Mutating a nanobody against the flagellar protein FlgN

A helical surface that mixes small nonpolar side chains with charges of both signs poses a double problem: a binder has to cover the greasy patches while leaving each nearby charge either paired or in water. The site studied here, on FlgN from Paenibacillus, was of this kind.

Target sequence: MDRTEVFAQLQRLPEQLREAELAYYGALGRLEDAKLALHAKECELFNLGIIKGKNEQIRDAEVWQHTHELKRMVIKAKLEVDQTKSEYHYLKNKQDNVQLIAQLLLQLQ

Starting nanobody: QVQLQESGGGLVQPGGSLRLSCAASGTKISLSVMGWYRQAPGKERELVASIFGGDGTYYAESVEGRFTISRDNVKNTLYLQMNSLKPEDTAMYYCRDLIKDSWGQGTQVTVSS

This is the structural model for those sequences.
């Protein structure tokens, strides 16, 4: 990485990091929203008396029948959090490395 | 009791656009998870798009970038904007409240040249 590329990266990275951070916190918000939706569905099932099984295995099957779509949405939201967190950490590490390269380049002058 | 009434379906040429509406009563769609489903002839119903209380949205891969789910909380109405329509989008489209497990009657969308 030469000085021209270091300069270009240092100019672009702050905006890239801001965008990645906003995406990560957006994904966290969507995950919490999906969790609240799943909880609301479970409360609705309880309020309507739908879960009636005599043992845990039967009750688990009854709950799954009514919640599996929302559980999949929670899983997708968790994946989005993981993906956006990974992108943010990548860019943060890249910024740290570019800053170190810039310091080394100044020392070799 | 939750009632959902779809409208806005019709016949359209490939590449065209339609906007579906779902008027809701007996539920506040702003506090629920609302979704659009579709069922093509001979196929099972599939989730097309959903919107959560926090305005988070999810789309089926087949419609990502072409369809937009939205809502008007004052009118208590759910929308599906469908752009760049393809023959494969031909189906009966249903509005659903995923928390209350309520369905509309459906509106037909037909995409053909």

Residues were numbered sequentially along each chain, not by an antibody scheme. All structures and all gains or losses in binding came from computation, and none was checked by experiment. Each mutant was compared with the parent sequence, meaning the best design up to that point.

Mutant 1. For F52Y+D55S+Y59S, the interface was predicted to bind far worse. All three positions lay in CDR2, where F52 had covered target D33, A34, A37 and M73, D55 had grazed target D33, and Y59 had made no lasting contact. The mutant could not be placed reliably on the target, and the old contacts did not explain so large a loss.

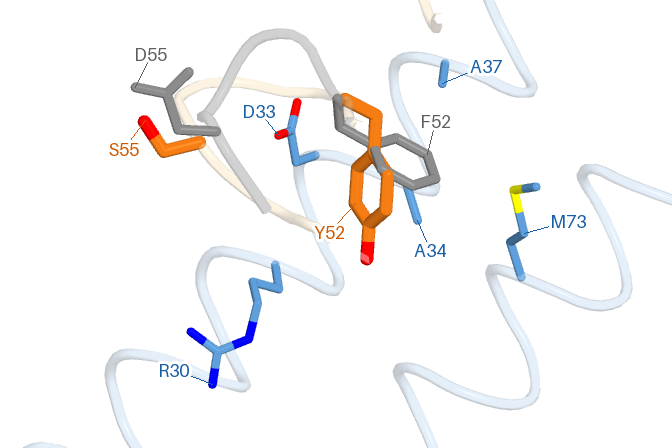
F52Y and D55S overlaid on the parent pose near target R30, D33, A34, A37 and M73, with old side chains gray, new ones orange and target residues blue. In every panel, a dashed line is a polar contact in that particular model; the discussion ignores those that don't recur across predictions.

Mutant 2. Edited by S50L+R96S, the nanobody was expected to bind much less strongly, and its position became uncertain. S50 in CDR2 had only brushed target M73, whereas R96 in CDR3 had formed a salt bridge with target E69. Serine is short and neutral, so the lost ion pair was a plausible cause, though the leucine could also have contributed.

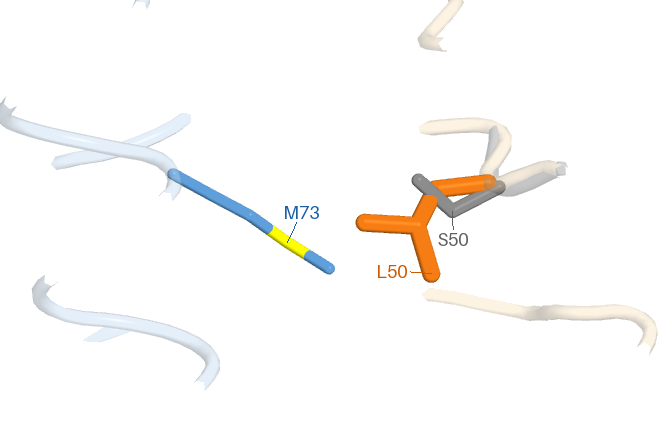
S50L overlaid on the parent pose beside target M73.

Mutant 3. The computed result for F52I+G54K was a large loss relative to the parent sequence, with no dependable binding mode. Isoleucine replaced the flat ring that had lain across target D33, A34, A37 and M73. Lysine replaced a CDR2 glycine whose backbone had hydrogen-bonded to target D33. Either poorer coverage or a less flexible loop might have been responsible.

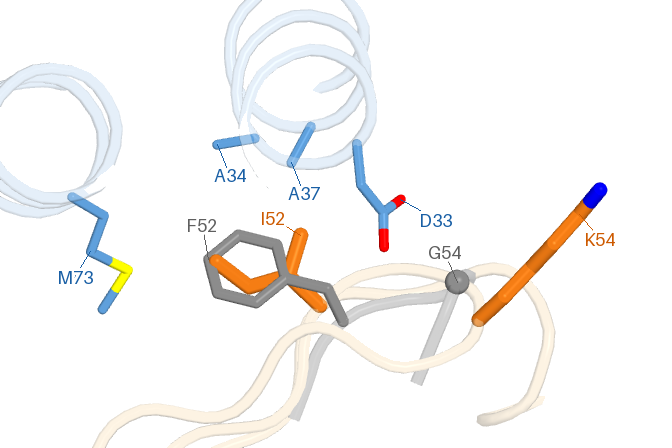
F52I and G54K overlaid on the parent pose near target D33, A34, A37 and M73.

Mutant 4. R96N+I99W yielded a far looser predicted binder, with no well-defined complex. Asparagine could not supply the charge that had paired with target E69. I99 in CDR3 had rested against target A37, A40 and K41, with a backbone hydrogen bond to that lysine, and tryptophan may have been too bulky there.

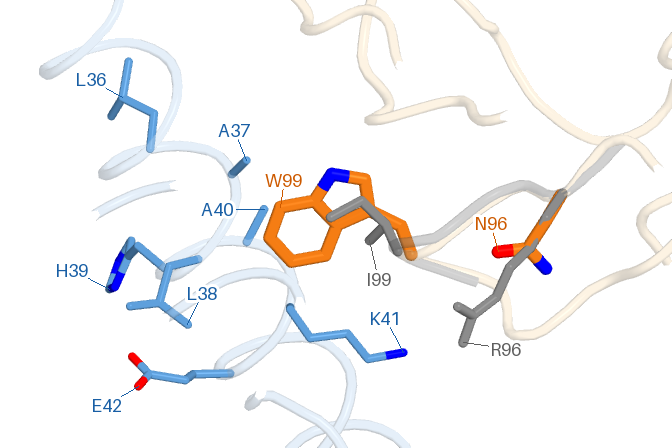
I99W and R96N overlaid on the parent pose, with target residues L36 through E42.

Mutant 5. With R96H+I99D, the binder was expected to bind much less tightly, and its placement was again unresolved. Histidine, shorter and mostly neutral, was probably a poor partner for target E69. Aspartate put a charge where isoleucine had covered target A37 and A40, a likely cost even with target K41 nearby.

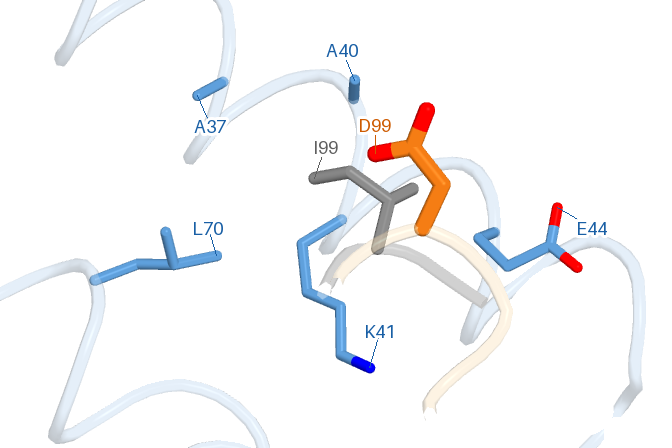
I99D overlaid on the parent pose near target A37, A40, K41, E44 and L70.

Mutant 6. For S50P+F52L, the modelled interface bound far worse and had no trustworthy geometry. Proline, at the position bordering target M73, removed a backbone NH and may have distorted the strand leading into CDR2. Leucine kept position 52 nonpolar but gave up the ring that had spanned target A34 and A37.

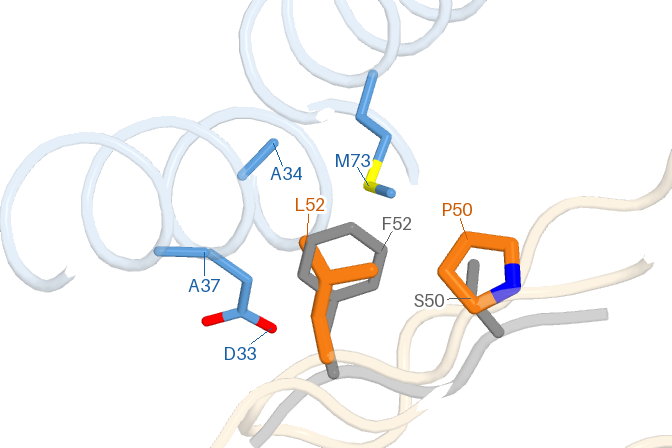
F52L and S50P with target D33, A34, A37 and M73.

Mutant 7. Edited by S50I+F52Y+D55S, the nanobody was predicted to bind more strongly. I50 pressed against target M73, which serine had hardly reached, and binder Y58 also gained contact with that methionine. Y52 still covered target D33, A34 and A37 but no longer met M73. S55 made no persistent contact, although it removed an acid from beside target D33. Mutant 1 had shared F52Y+D55S, so the difference lay in adding I50, keeping Y59, or both. All three mutations were carried into the new parent sequence.

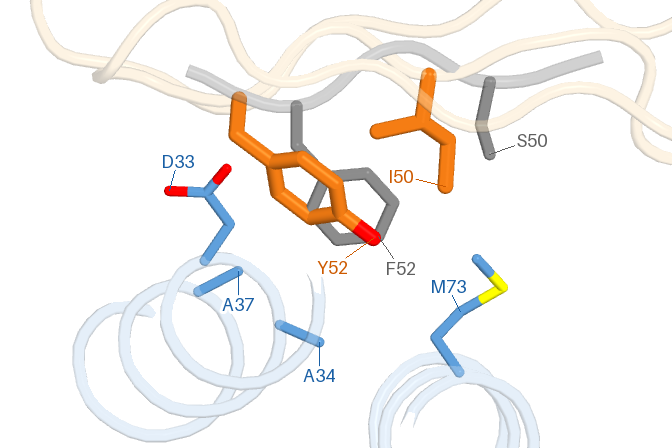
F52Y and S50I with target D33, A34, A37 and M73.

Mutant 8. The computed result for Y59S+I99L was approximate parity, and the parent sequence was kept. Position 59 stayed clear of the target with either residue. L99 preserved the contacts with target A40 and K41, including the backbone hydrogen bond, but lost the one that I99 had made with target E44 in this parent. The apparent tolerance of Y59S suggested that I50 had mattered in mutant 7.

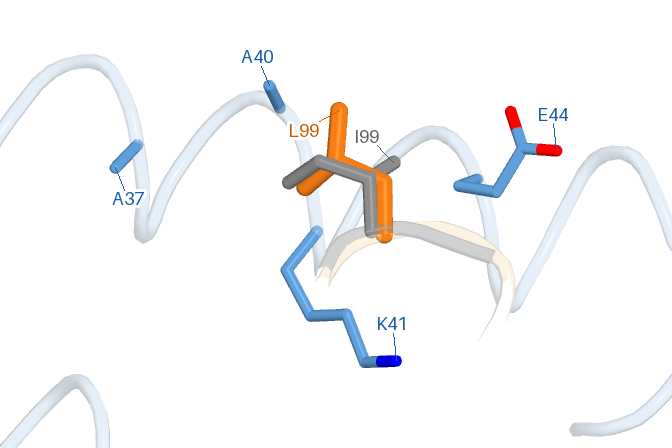
I99L with target A37, A40, K41 and E44.

Mutant 9. Y52L+Y58L+D101K gave a much looser predicted binder that could not be positioned with any certainty. Two CDR2 rings were removed: Y52 from target D33, A34 and A37, and Y58 from target M73 and K76, along with its hydrogen bond to K76. In CDR3, D101K turned a salt bridge with target K41 into a possible repulsion. Any of these could have contributed.

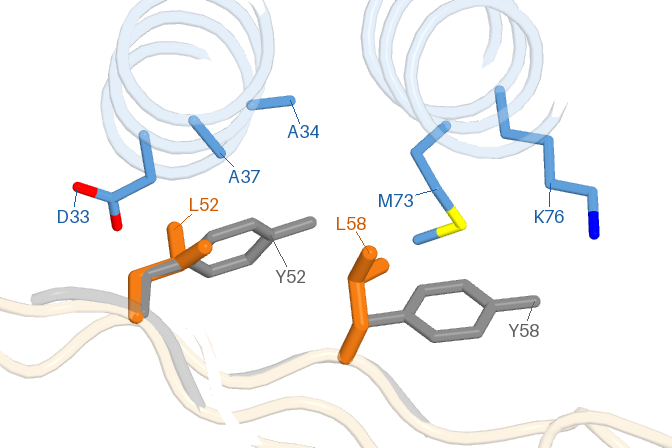
Y52L and Y58L overlaid on the parent pose near target D33, A34, A37, M73 and K76.

Mutant 10. With V33L+Y58D+D101W, binding was expected to be far less tight, and no reliable complex emerged. V33 in CDR1 had sat against target A37, where a longer side chain might have been crowded. Aspartate at 58 could in principle pair with target K76 but offered little surface for target M73. Tryptophan removed the charge that had faced target K41.

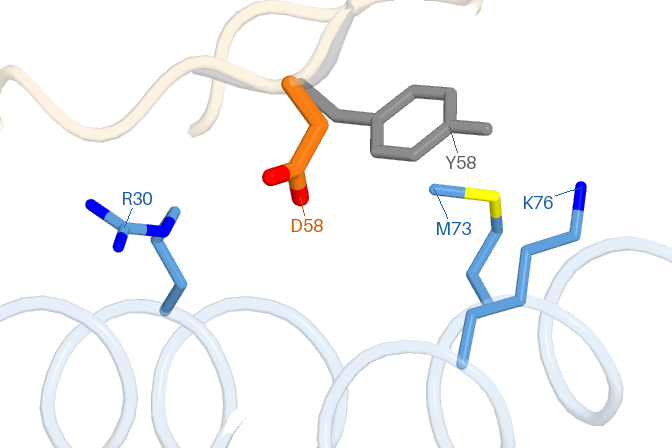
Y58D overlaid on the parent pose near target R30, M73 and K76.

Mutant 11. For R96Y+I99Q+K100D, the interface was predicted to bind far worse, and the nanobody adopted a different pose. The parent's CDR3 had held target E69 through R96, target A40, K41 and E44 through I99, and target E44 through a salt bridge from K100. Now Y96 hydrogen-bonded to target R3 and Q109 and touched L106, Q99 lay against target F7, and D100 had no stable partner. Removing two positive charges that had faced glutamates probably disfavored the original site.

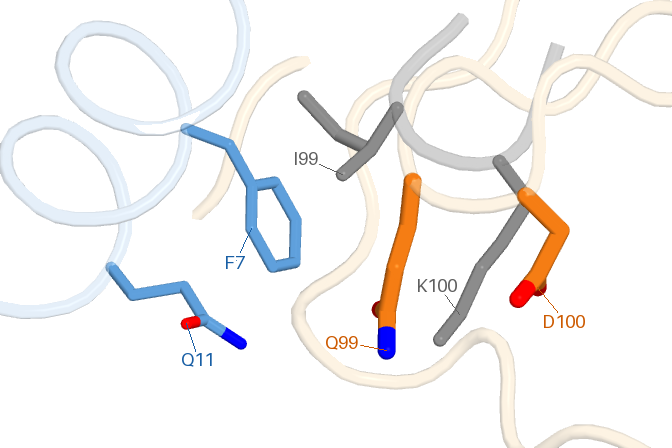
I99Q and K100D, with the previous binder overlaid on the new pose, near target F7 and Q11.

Mutant 12. Edited by G56Y+R96H+D101Y, the nanobody was expected to bind much less strongly, with no settled orientation. G56 in CDR2 had only skimmed target D33, and tyrosine added considerable bulk to that loop. The other mutations removed the ion pairs with target E69 and K41. The loss of R96 was a recurring suspect, though not an isolated one.

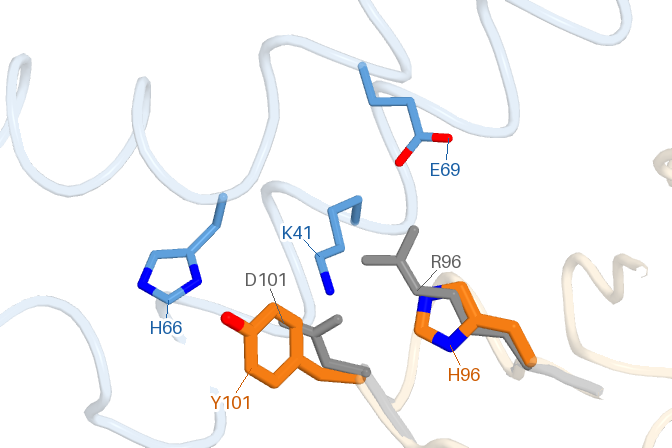
D101Y and R96H overlaid on the parent pose near target K41, H66 and E69.

Mutant 13. The computed result for Y52D+Y58F was a large loss, without a credible binding mode. Aspartate replaced the ring over target A34 and A37 and brought a like charge toward target D33. Phenylalanine kept the ring at 58 but lacked the hydroxyl for hydrogen bonding to target K76. Y52D was chemically the harsher mutation, but the two effects could not be separated.

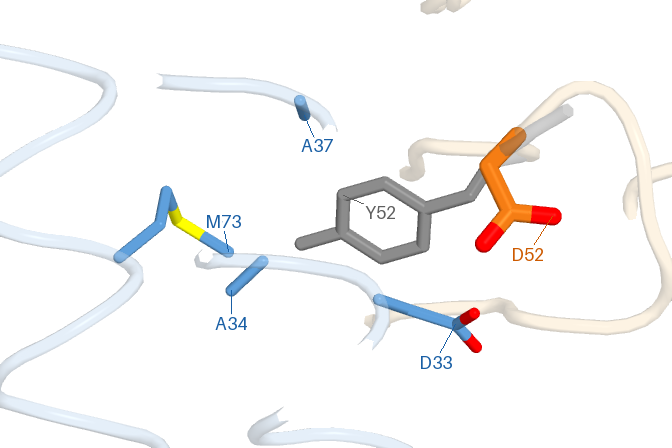
Y52D overlaid on the parent pose near target D33, A34, A37 and M73.

Mutant 14. G54R+I99L yielded a far tighter predicted binder. G54 had made no lasting contact in this parent, whereas R54 formed both a salt bridge and a backbone hydrogen bond with target D33. L99 stayed against target A40 and K41 but gave up the backbone hydrogen bond and the contact with target E44.

Elsewhere, framework L47 reached target E69, S55 hydrogen-bonded to target R30, and Y52 exchanged target A37 for M73. K100 no longer leaned on target E44, and D101 lost its salt bridge with target K41. Because I99L had changed little alongside Y59S, arginine was the likelier source of the gain. Lysine at 54 had fared badly in mutant 3, but in a different background that included F52I. Both mutations entered the parent sequence.

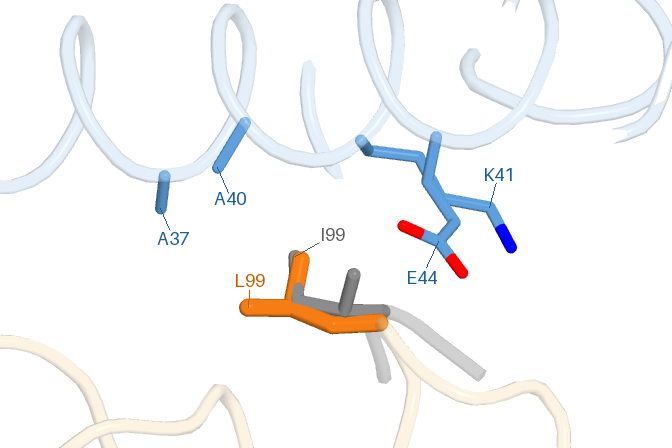
I99L with target A37, A40, K41 and E44.

Mutant 15. With I50V+R54I+Y58K, the binder was expected to bind much less tightly, and its placement was uncertain. Valine shortened the side chain meeting target M73, and isoleucine could not ion-pair with target D33. Y58 had lain along target R72, M73 and K76, so lysine there probably faced repulsion from two positive neighbors.

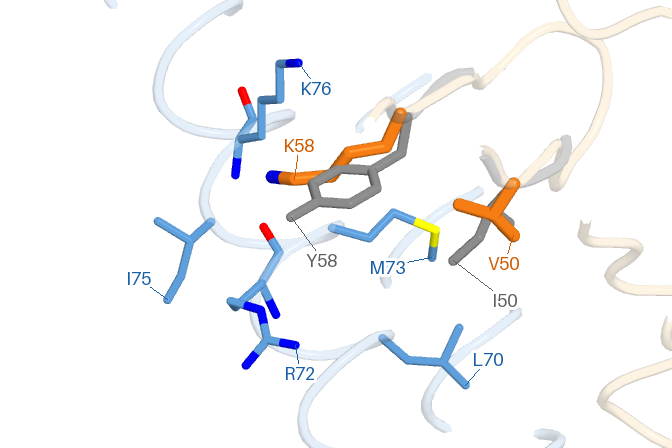
Y58K and I50V overlaid on the parent pose near target L70, R72, M73, I75 and K76.

Mutant 16. For G53S+G56D+L98I, the modelled interface bound far worse and was poorly defined. The two CDR2 glycines had only brushed target D33 and R30, respectively, but may have permitted the loop's shape. L98 in CDR3 had contacted target L70 and hydrogen-bonded through its backbone to target K41, an arrangement that a beta-branched isoleucine might have disturbed. Contacts alone did not account for the size of the loss.

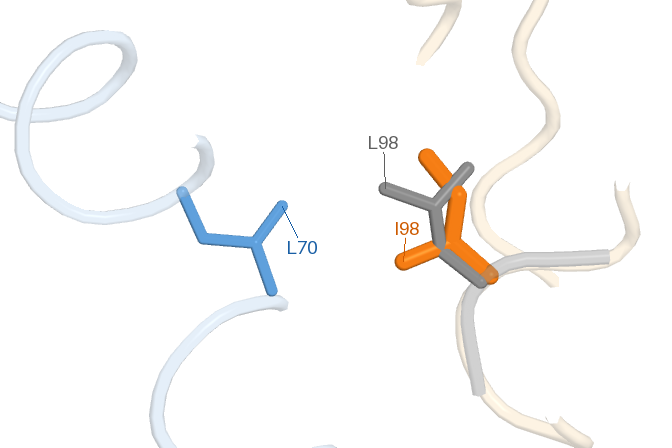
L98I overlaid on the parent pose beside target L70.

Mutant 17. Edited by I50M+R54L+L99K, the nanobody was predicted to bind much less strongly, with no dependable arrangement on the target. Methionine offered target M73 a more flexible partner, and leucine removed the salt bridge with target D33. Lysine at 99 put a positive charge where leucine had covered target A40 and K41. The last two mutations seemed the likelier costs.

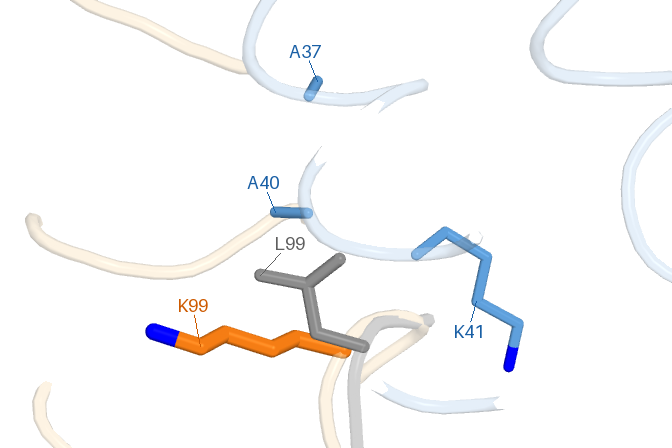
L99K overlaid on the parent pose near target A37, A40 and K41.

The best design was mutant 14, which carried S50I+F52Y+G54R+D55S+I99L. It was predicted to bind far better than the starting nanobody, although its modelled interface was only moderately certain.

Final sequence: QVQLQESGGGLVQPGGSLRLSCAASGTKISLSVMGWYRQAPGKERELVAIIYGRSGTYYAESVEGRFTISRDNVKNTLYLQMNSLKPEDTAMYYCRDLLKDSWGQGTQVTVSS

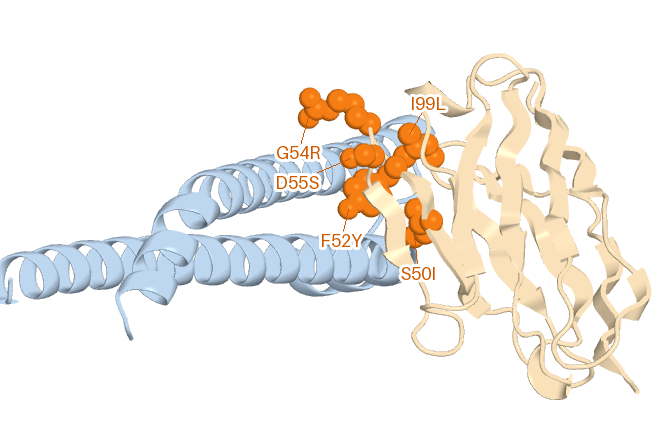
The final complex, with the target pale blue, the binder pale orange and side chains that differ from the start as orange spheres.

The predictions favored a nonpolar center bordered by matched charges. At the center were binder I50 against target M73, an aromatic ring at 52 over target D33, A34 and M73, and Y58 along target R72, M73 and K76. Medium-sized aliphatic side chains completed it: V33 on target A37, L98 on target L70 with a backbone bond to target K41, and leucine or isoleucine at 99 on target A40 and K41. Around them, binder R54 paired with target D33, R96 with target E69 despite lying near target K41, and framework E64 with target K76. Binder S55 hydrogen-bonded to target R30, and framework Y37 and L47 also met target E69. Position 59 appeared tolerant, and the D101 salt bridge dispensable.

Since every mutant combined several mutations, the cautions were inferences. The predictions disfavored designs that replaced R96 or R54, lost the ring at 52 or the tyrosine at 58, altered glycines 53 and 56, or put a charged, polar or very bulky side chain at 99. Nonpolar character alone did not ensure a good result at 50, where leucine, proline, valine and methionine appeared only in mutants predicted to bind far worse.